# Side-chain swaps in a minibinder against a fungal-type protein kinase domain-containing protein

Target sequence: MDEKYVLDWLIKVINQLSQFAEDHDLTRTPARRRLAQPAQPIAGSIAKRKLDVGFVDNPDSTPDKKYKWSEILVPGKLKNDRKYDIPSGARLDLARYAREVFSAQDDRRFVLGFTLCGPILRVWEFDRCGGIASDGININKDGLRFISVMLGFLFMDRS

Starting binder, 63 residues: MFEKIKKEIYDYLEENNASEKQKKFAEEKIKILKTAGEGPEEEKNSLQKGLGELFYKWIKKIN

Structure prediction before any mutation:
Amino acid sequence: MDEKYVLDWLIKVINQLSQFAEDHDLTRTPARRRLAQPAQPIAGSIAKRKLDVGFVDNPDSTPDKKYKWSEILVPGKLKNDRKYDIPSGARLDLARYAREVFSAQDDRRFVLGFTLCGPILRVWEFDRCGGIASDGININKDGLRFISVMLGFLFMDRS
Amino acid sequence: MFEKIKKEIYDYLEENNASEKQKKFAEEKIKILKTAGEGPEEEKNSLQKGLGELFYKWIKKIN
């Protein structure tokens, strides 16, 4: 199974759901959101960090746009195997992404993020002192919970 | 097979004088279900089940 193929497929479904919700006035926020796979390192920081995937709060974005940390709402980290779903694995990279978001968005009180390690989805909530994780969700067994989490990121209040 | 199911849904909507809102809902649902069906076997089964439950909830909010 090609992991890039799976990611591209999931992004397409989630963004179609976002458009659906907008078309039918189901969204609770004025900002339109999309799940993006940035092609280039994220701007607005001295560190040249590449973000695997993230929810962005900028409806004018194009697929090839170079994103800034000020535009990243929910960073995501992907790993190809569930064995990386440990504190010293994907969490470290996600925490670094959260720090970048805090530095670029001084009005954020917390940053939500997610890790997807093989089929295991986990949601993280970071504040300036640390982070907490949800229980793991196996997206091959619980598609509704996966969708619910993604829609949560799409519909949540920014502030 | 998907195209046949799609046509049956559209024919039903036309026969029952569906509103423009109902037709748009059905069109977007069909589009998303098609995209979900293009995915790998294990992942798509779980996702399609979840989407079905989601659309059931969403149709209640629209009408």
């Amino acid at each position: 199974m090609d992991e890039k193929y799976v990611l591209d497929w999931l992004i397409k479904v989630i963004n179609q759901l976002s458009q659906f919700a907008e078309d039918h006035d189901l969204t609770r926020t004025p900002a339109r959101r999309r799940l993006a796979q940035p092609a280039q390192p994220i701007a607005g920081s001295i560190a040249k960090r590449k973000l695997d995937v993230g929810f962005v709060d900028n409806p004018d974005s194009t697929p090839d746009k170079k994103y800034k940390w000020s535009e990243i709402l929910v960073p995501g980290k992907l790993k190809n195997d569930r064995k990386y779903d440990i504190p010293s694995g994907a969490r470290l990279d996600l925490a670094r992404y959260a720090r970048e978001v805090f530095s670029a968005q001084d009005d954020r009180r917390f940053v939500l993020g997610f890790t997807l390690c093989g089929p295991i989805l986990r949601v993280w909530e970071f504040d300036r002192c640390g982070g907490i994780a949800s229980d793991g969700i196996n997206i091959n067994k619980d598609g509704l919970r996966f969708i619910s989490v993604m829609l949560g990121f799409l519909f949540m209040d920014r502030s | 097979m998907f195209e046949k199911i799609k046509k049956e849904i559209y024919d039903y909507l036309e026969e029952n004088n569906a509103s423009e809102k109902q037709k748009k809902f059905a069109e977007e649902k069909i589009k998303i279900l098609k995209t979900a069906g293009e995915g790998p076997e294990e992942e798509k089964n779980s996702l399609q089940k979840g989407l079905g439950e989601l659309f059931y909830k969403w149709i209640k909010k629209i009408n």

The site on this opisthokont protein is largely helical. Target Trp9, Val13, Leu17 and Phe20 form a hydrophobic stripe, beside a second patch formed by target Ile139, Leu144, Phe146, Ile147 and Leu151. The binder covers these surfaces with helices 2 and 3.

All structures and binding outcomes here are computed, not measured. Each trial is compared with the working design, the best so far. Residues belong to the binder unless marked as the target's.

## Helix 3 and its surroundings

Trial 1 evaluates Glu43Gln+Glu53His, which is predicted neither to help nor to hurt binding. Both positions lie in helix 3 and keep their partners, target Trp9 and Leu144 respectively. Neither contact appears to need a negative charge, and the starting design is retained.

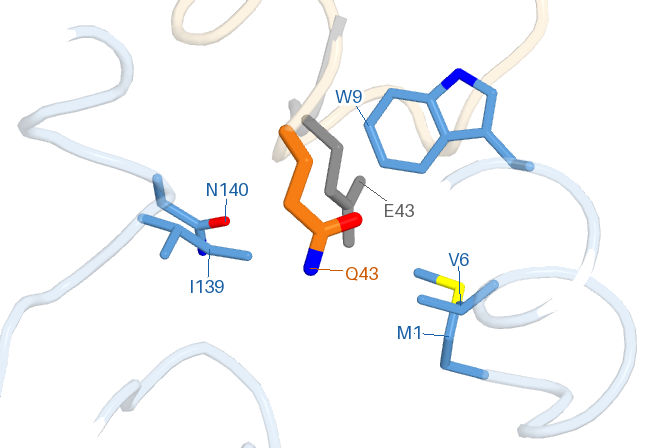
Glu43Gln near target Trp9 and Ile139, with the old side chain gray, the new one orange and target residues blue. Throughout, dashed lines are the polar contacts of just the one model drawn; only those that persist from model to model count as bonds in the text.

In trial 2, Ile32Leu+Glu43Leu, predicted recognition of the target is better. Leu43 adds target Ile139 to the existing contact with target Trp9, plausibly suiting these nonpolar neighbors better than a carboxylate does. In helix 2, Leu32 keeps target Gln16 and Leu17 but leaves target Phe20, which Lys29 now touches. Glu38 gains a salt bridge to target Lys12, while helix 3 loses some packing elsewhere. Both swaps are carried forward, their separate contributions unknown.

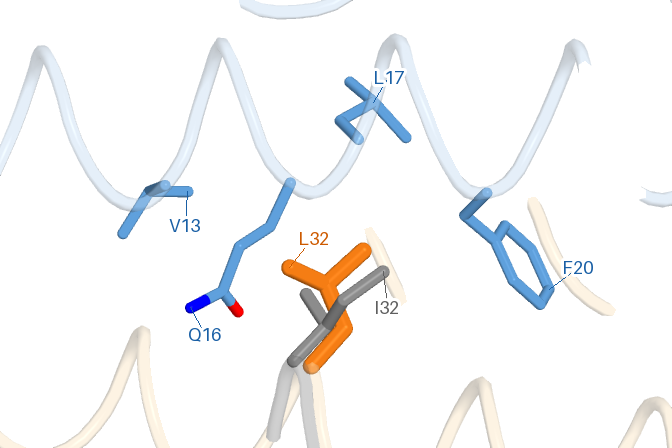
Ile32Leu beside target Gln16, Leu17 and Phe20.

For trial 3, Leu43Gln+Leu51Trp, the computed call is far worse. Gln43 keeps the same partners but offers them a polar amide. In the middle of helix 3, Trp51 retains target Leu17 and trades target Ile147 for target Phe20. Polarity at 43, bulk at 51 or both could be responsible.

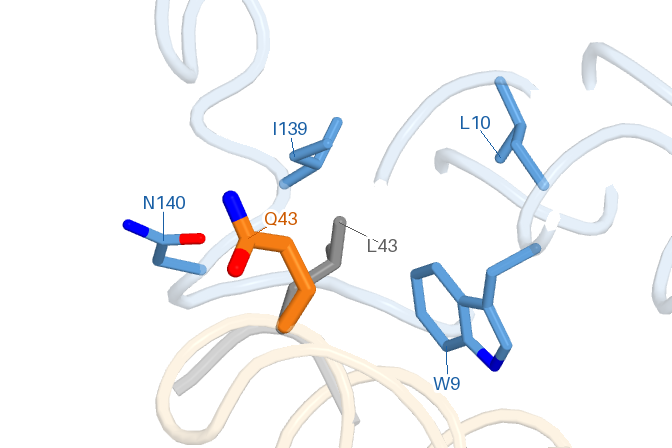
Leu43Gln among target Trp9, Leu10 and Ile139.

Carrying Leu51Ala+Glu53Lys in trial 4, the binder is expected to attach far less firmly. Alanine scarcely reaches target Leu17 and Ile147, against which Leu51 rests, whereas Lys53 still meets target Leu144. Trp58 also loses target Leu17, and Ala36 its backbone hydrogen bond to target Trp9. A gap in the hydrophobic core is the likely cause.

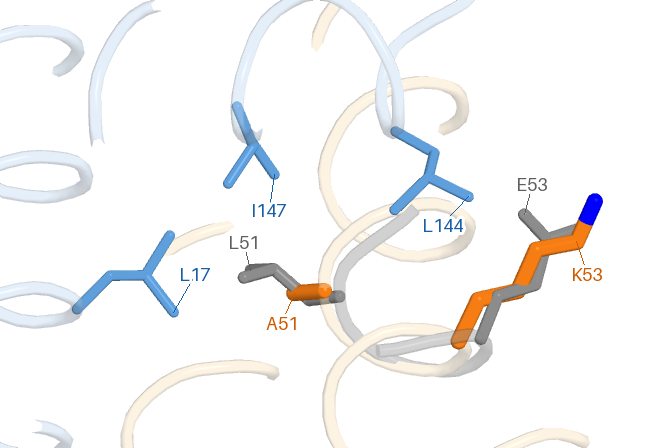
Leu51Ala+Glu53Lys facing target Leu17, Leu144 and Ile147.

## The connecting loop and its flanking helices

In predicted binding, trial 5, Ser19Asn+Glu42Pro, is an improvement over the working design. Loop residue 19 has no lasting target contact in either form. Pro42 gives up a hydrogen bond to target Asn140 but stays against it, and Ser46 now bonds to that residue's backbone. Lys44 and Ile62 gain contact with target Trp9 and Leu26, respectively. Proline often suits a helix's first turn and may steady helix 3 here. Both swaps are kept.

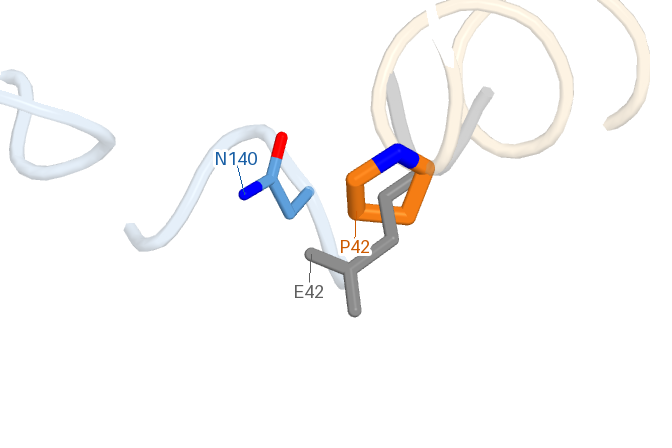
Glu42Pro next to target Asn140.

Trial 6, Phe25Thr+Gly50Thr, is modelled as likely to bind far less tightly than the working design. Beforehand, Phe25 in helix 2 covers target Phe20, His24 and Leu26, while Gly50 in helix 3 grazes target Gly143, Leu144 and Ile147. The variant cannot be placed reliably, so lost aromatic packing and crowding at 50 remain conjectures.

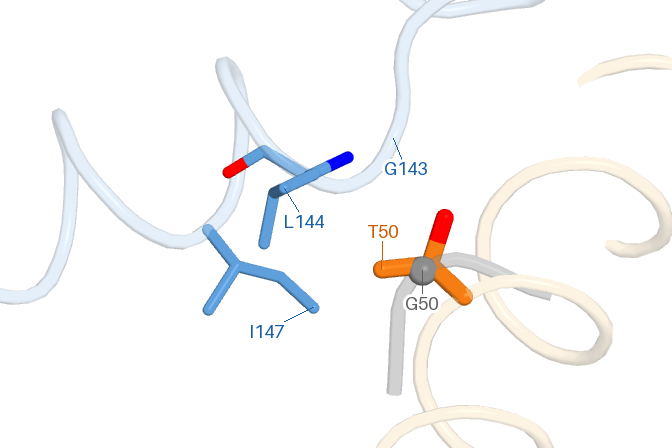
Gly50Thr opposite target Gly143, Leu144 and Ile147.

Trial 7 evaluates Gly39Ser+Leu43Ala, which is predicted to hurt binding severely. Gly39, in the loop between helices 2 and 3, only brushes target Tyr5 and Trp9, while Leu43 nestles among target Trp9, Leu10 and Ile139. The variant's binding geometry is uncertain. Alanine may underfill that pocket, or serine may disfavor a loop shape that glycine allows.

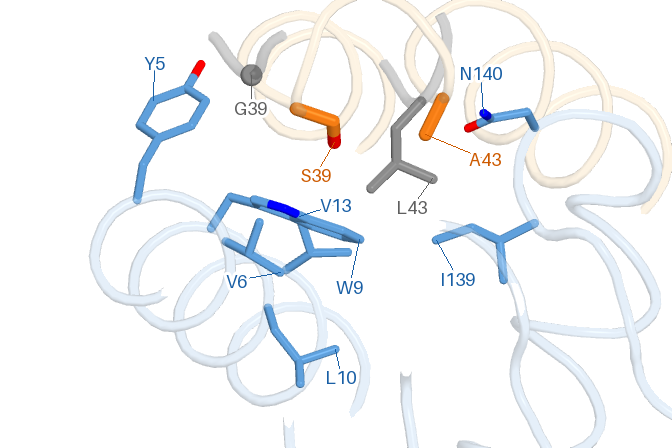
Gly39Ser+Leu43Ala with target Tyr5, Trp9, Leu10 and Ile139.

In trial 8, Ala36Val+Pro42Asp, computed recognition is poorer. Near the end of helix 2, Val36 keeps the backbone hydrogen bond to target Trp9 and reaches target Val13, and Asp42 remains against target Asn140. However, Lys44, Leu51 and Trp58 lose target Trp9, Leu17 and Ala21, respectively. The branched valine or the loss of proline may shift helix 3.

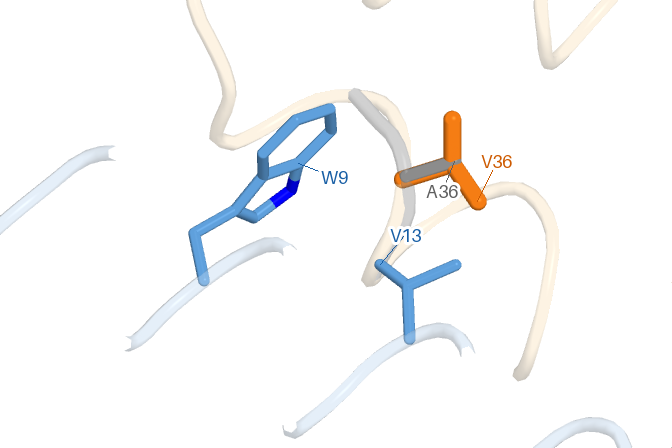
Ala36Val beside target Trp9 and Val13.

For trial 9, Gly39Ser+Leu43Lys, the predicted call is far worse. No dependable arrangement of the complex emerges. Lysine would bring a charge into the nonpolar pocket that Leu43 fills, but serine 39 is shared with trial 7 and could account for both losses.

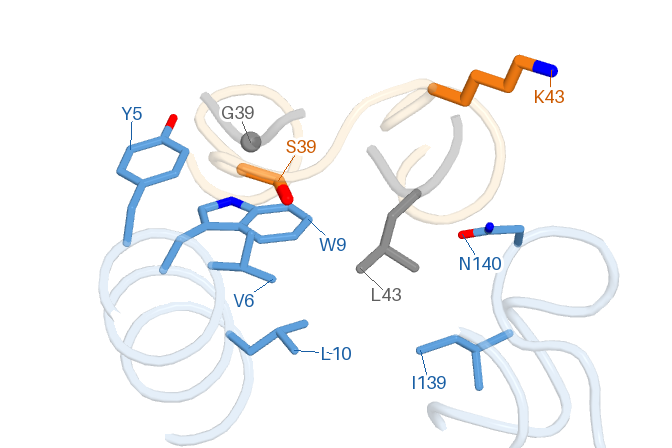
Gly39Ser+Leu43Lys, laid onto the earlier design's pose, near target Tyr5, Trp9 and Ile139.

Carrying Glu38Lys+Leu43Asn in trial 10, the binder is expected to attach much less firmly. At the end of helix 2, Lys38 keeps the backbone hydrogen bond to target Tyr5 but forfeits the salt bridge with target Lys12. Asn43 loses target Leu10 and gains a backbone hydrogen bond to target Asn140. That bond apparently cannot offset the combined charge reversal and reduced hydrophobic packing.

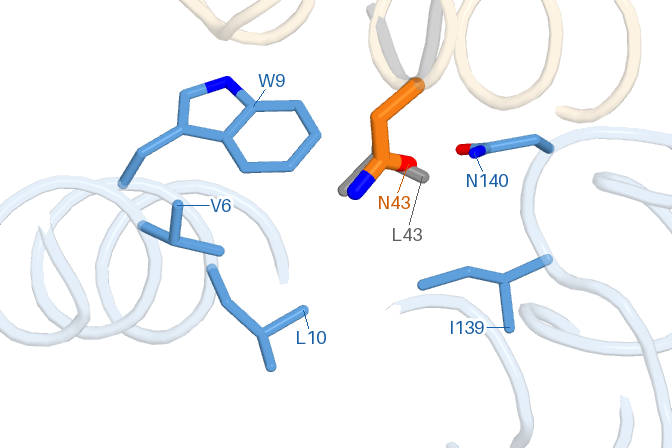
Leu43Asn with target Trp9, Leu10, Ile139 and Asn140.

## The faces of helices 2 and 3

In modelled binding, trial 11, Pro42Tyr+Leu47Tyr, is a step backward. Tyr42 leaves target Asn140 for target Met1, Gly118 and Pro119. Tyr47 retains target Trp9, Phe146 and Ile147 and adds packing and a hydrogen bond at target Val13. Yet Thr35 and Lys44 lose contacts with target Trp9, and Leu51 with target Leu17, suggesting that the larger rings disturb the surrounding fit.

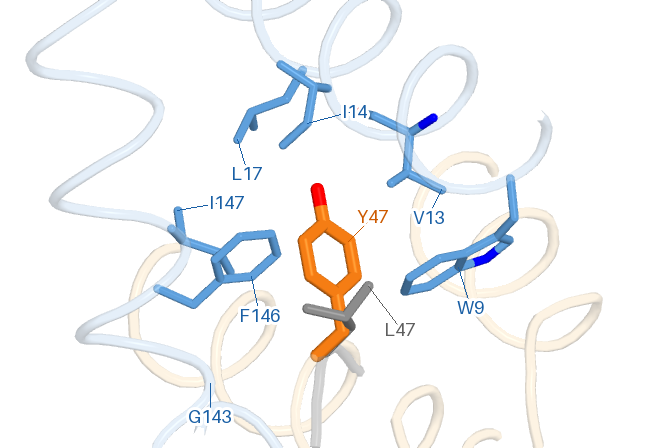
Leu47Tyr among target Trp9, Val13, Phe146 and Ile147.

By prediction, trial 12, Phe25Ile+Glu38Arg, may well bind less tightly than the working design. Ile25 keeps target Phe20 and His24 but misses target Leu26. Arg38 merely skims target Trp9, losing both the hydrogen bond to target Tyr5 and the salt bridge to target Lys12. As in trial 10, a positive charge here seems unsuitable, though neither trial isolates it.

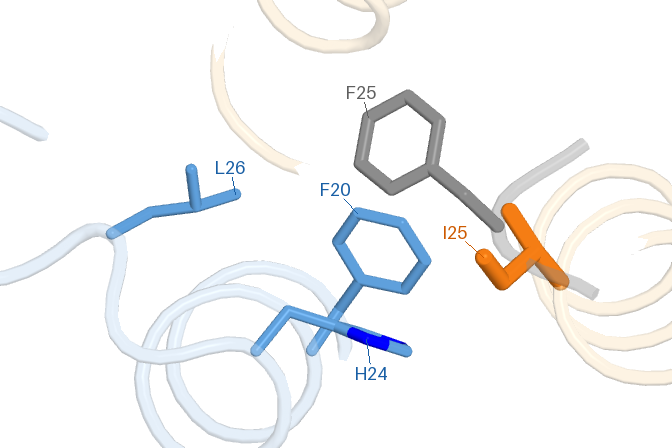
Phe25Ile near target Phe20, His24 and Leu26.

Trial 13 evaluates Phe25Thr+Lys29Phe, which is predicted to help binding. Thr25 gives up target Leu26 but stays against target Phe20 and His24, hydrogen bonding to the histidine. One turn along helix 2, Phe29 replaces a flexible, charged chain with an aromatic ring against target Phe20. Together these may outweigh what is lost, including the contact of Leu51 with target Leu17. The pair is carried forward, so Thr25, also present in trial 6, is acceptable at least alongside Phe29.

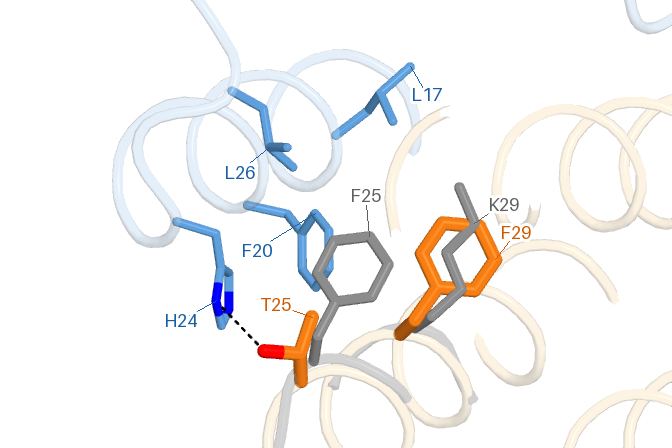
Phe25Thr+Lys29Phe facing target Phe20 and His24.

In trial 14, Asp11Glu+Glu53Lys, predicted recognition is intact but no better. Residue 11, in helix 1, makes no persistent target contact, and Lys53 preserves the packing against target Leu144. This tolerance points to Leu51Ala as the main liability in trial 4. The working design is unchanged.

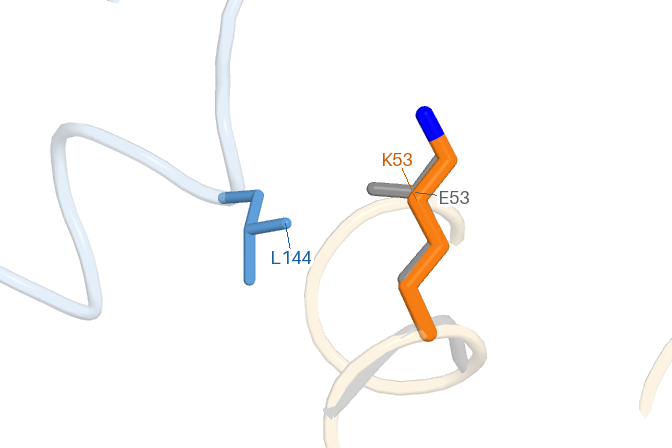
Glu53Lys beside target Leu144.

For trial 15, Thr35Ile+Ala36Thr, the computed call is about the same. Both helix 2 positions keep their backbone hydrogen bonds to target Trp9. Ile35 loses its packing and hydrogen bond with target Gln16, and Thr36 leaves target Val13, while Leu51 regains target Leu17. These changes may be minor or may cancel, and neither swap is kept.

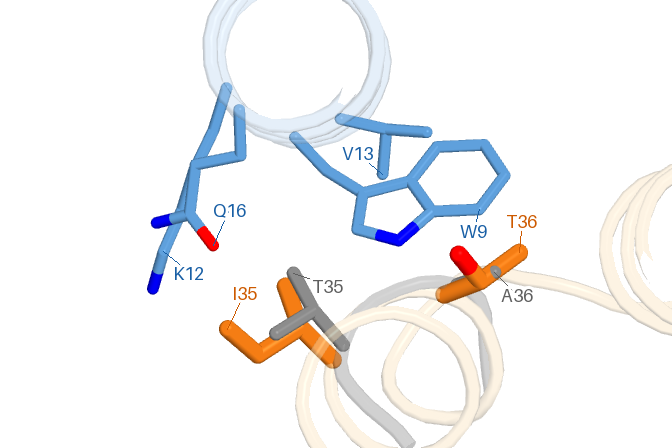
Thr35Ile+Ala36Thr along target Trp9, Lys12, Val13 and Gln16.

Carrying Gln48Leu+Gly50Thr in trial 16, the binder is expected to attach less firmly. Position 48 in helix 3 has no stable target partner before or after. Thr50 presses against target Gly143, Leu144 and Ile147 and hydrogen bonds to the leucine's backbone. Meanwhile, Leu51 loses target Ile147, Glu53 loses target Leu144 and the Glu38 salt bridge breaks. Threonine may wedge the surfaces apart, which would also fit trial 6.

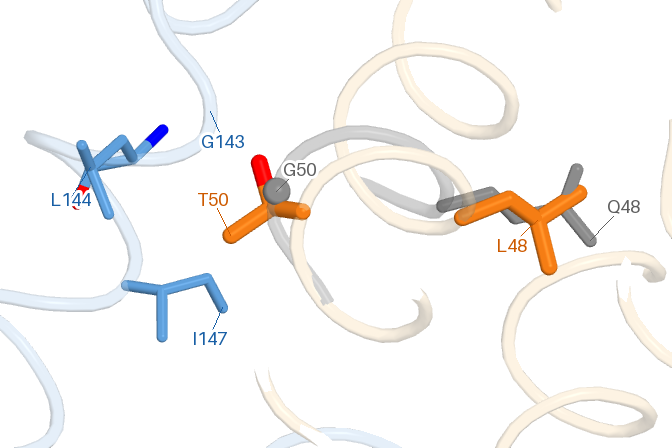
Gln48Leu+Gly50Thr with target Gly143, Leu144 and Ile147.

## The whole interface

The best design comes from trial 13. It carries Ser19Asn+Phe25Thr+Lys29Phe+Ile32Leu+Glu42Pro+Glu43Leu and is predicted to bind far better than the start, with a confidently modelled interface.

Final sequence: MFEKIKKEIYDYLEENNANEKQKKTAEEFIKLLKTAGEGPEPLKNSLQKGLGELFYKWIKKIN

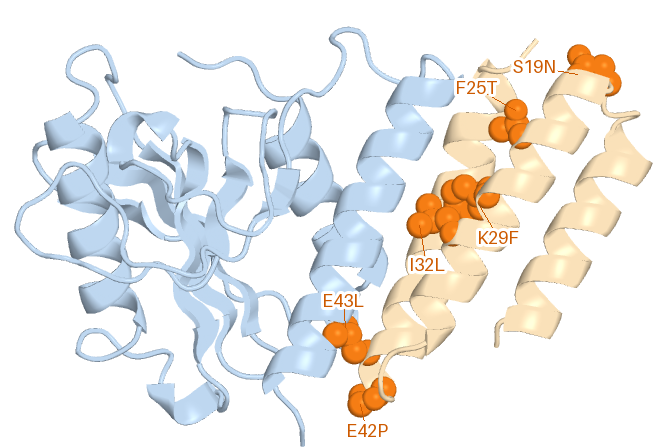
The final complex, with the target pale blue, the binder pale orange and side chains that differ from the start as orange spheres.

The predictions favor a closely fitted hydrophobic face on helix 3, although paired swaps make each positional preference an inference. Leucines at 43, 47 and 51 cover target Trp9, Leu10, Ile139, Phe146 and Ile147. The unvaried Trp58 spans target Leu17, Phe20 and Leu151, while Ser46 supplies hydrogen bonds to the target backbone. On helix 2, the favored pattern is an aromatic ring at 29 with threonine at 25 for target Phe20 and His24, leucine at 32, and an acid at 38 for target Lys12. Proline at 42 and glycines at 39 and 50 appear worth keeping, whereas 53 tolerates either charge.

The predictions disfavor small or polar residues at 43, positive charge at 38, large rings at 47 or 51, truncation at 51 and added bulk at 50. New local contacts seem to offer little when they displace packing elsewhere.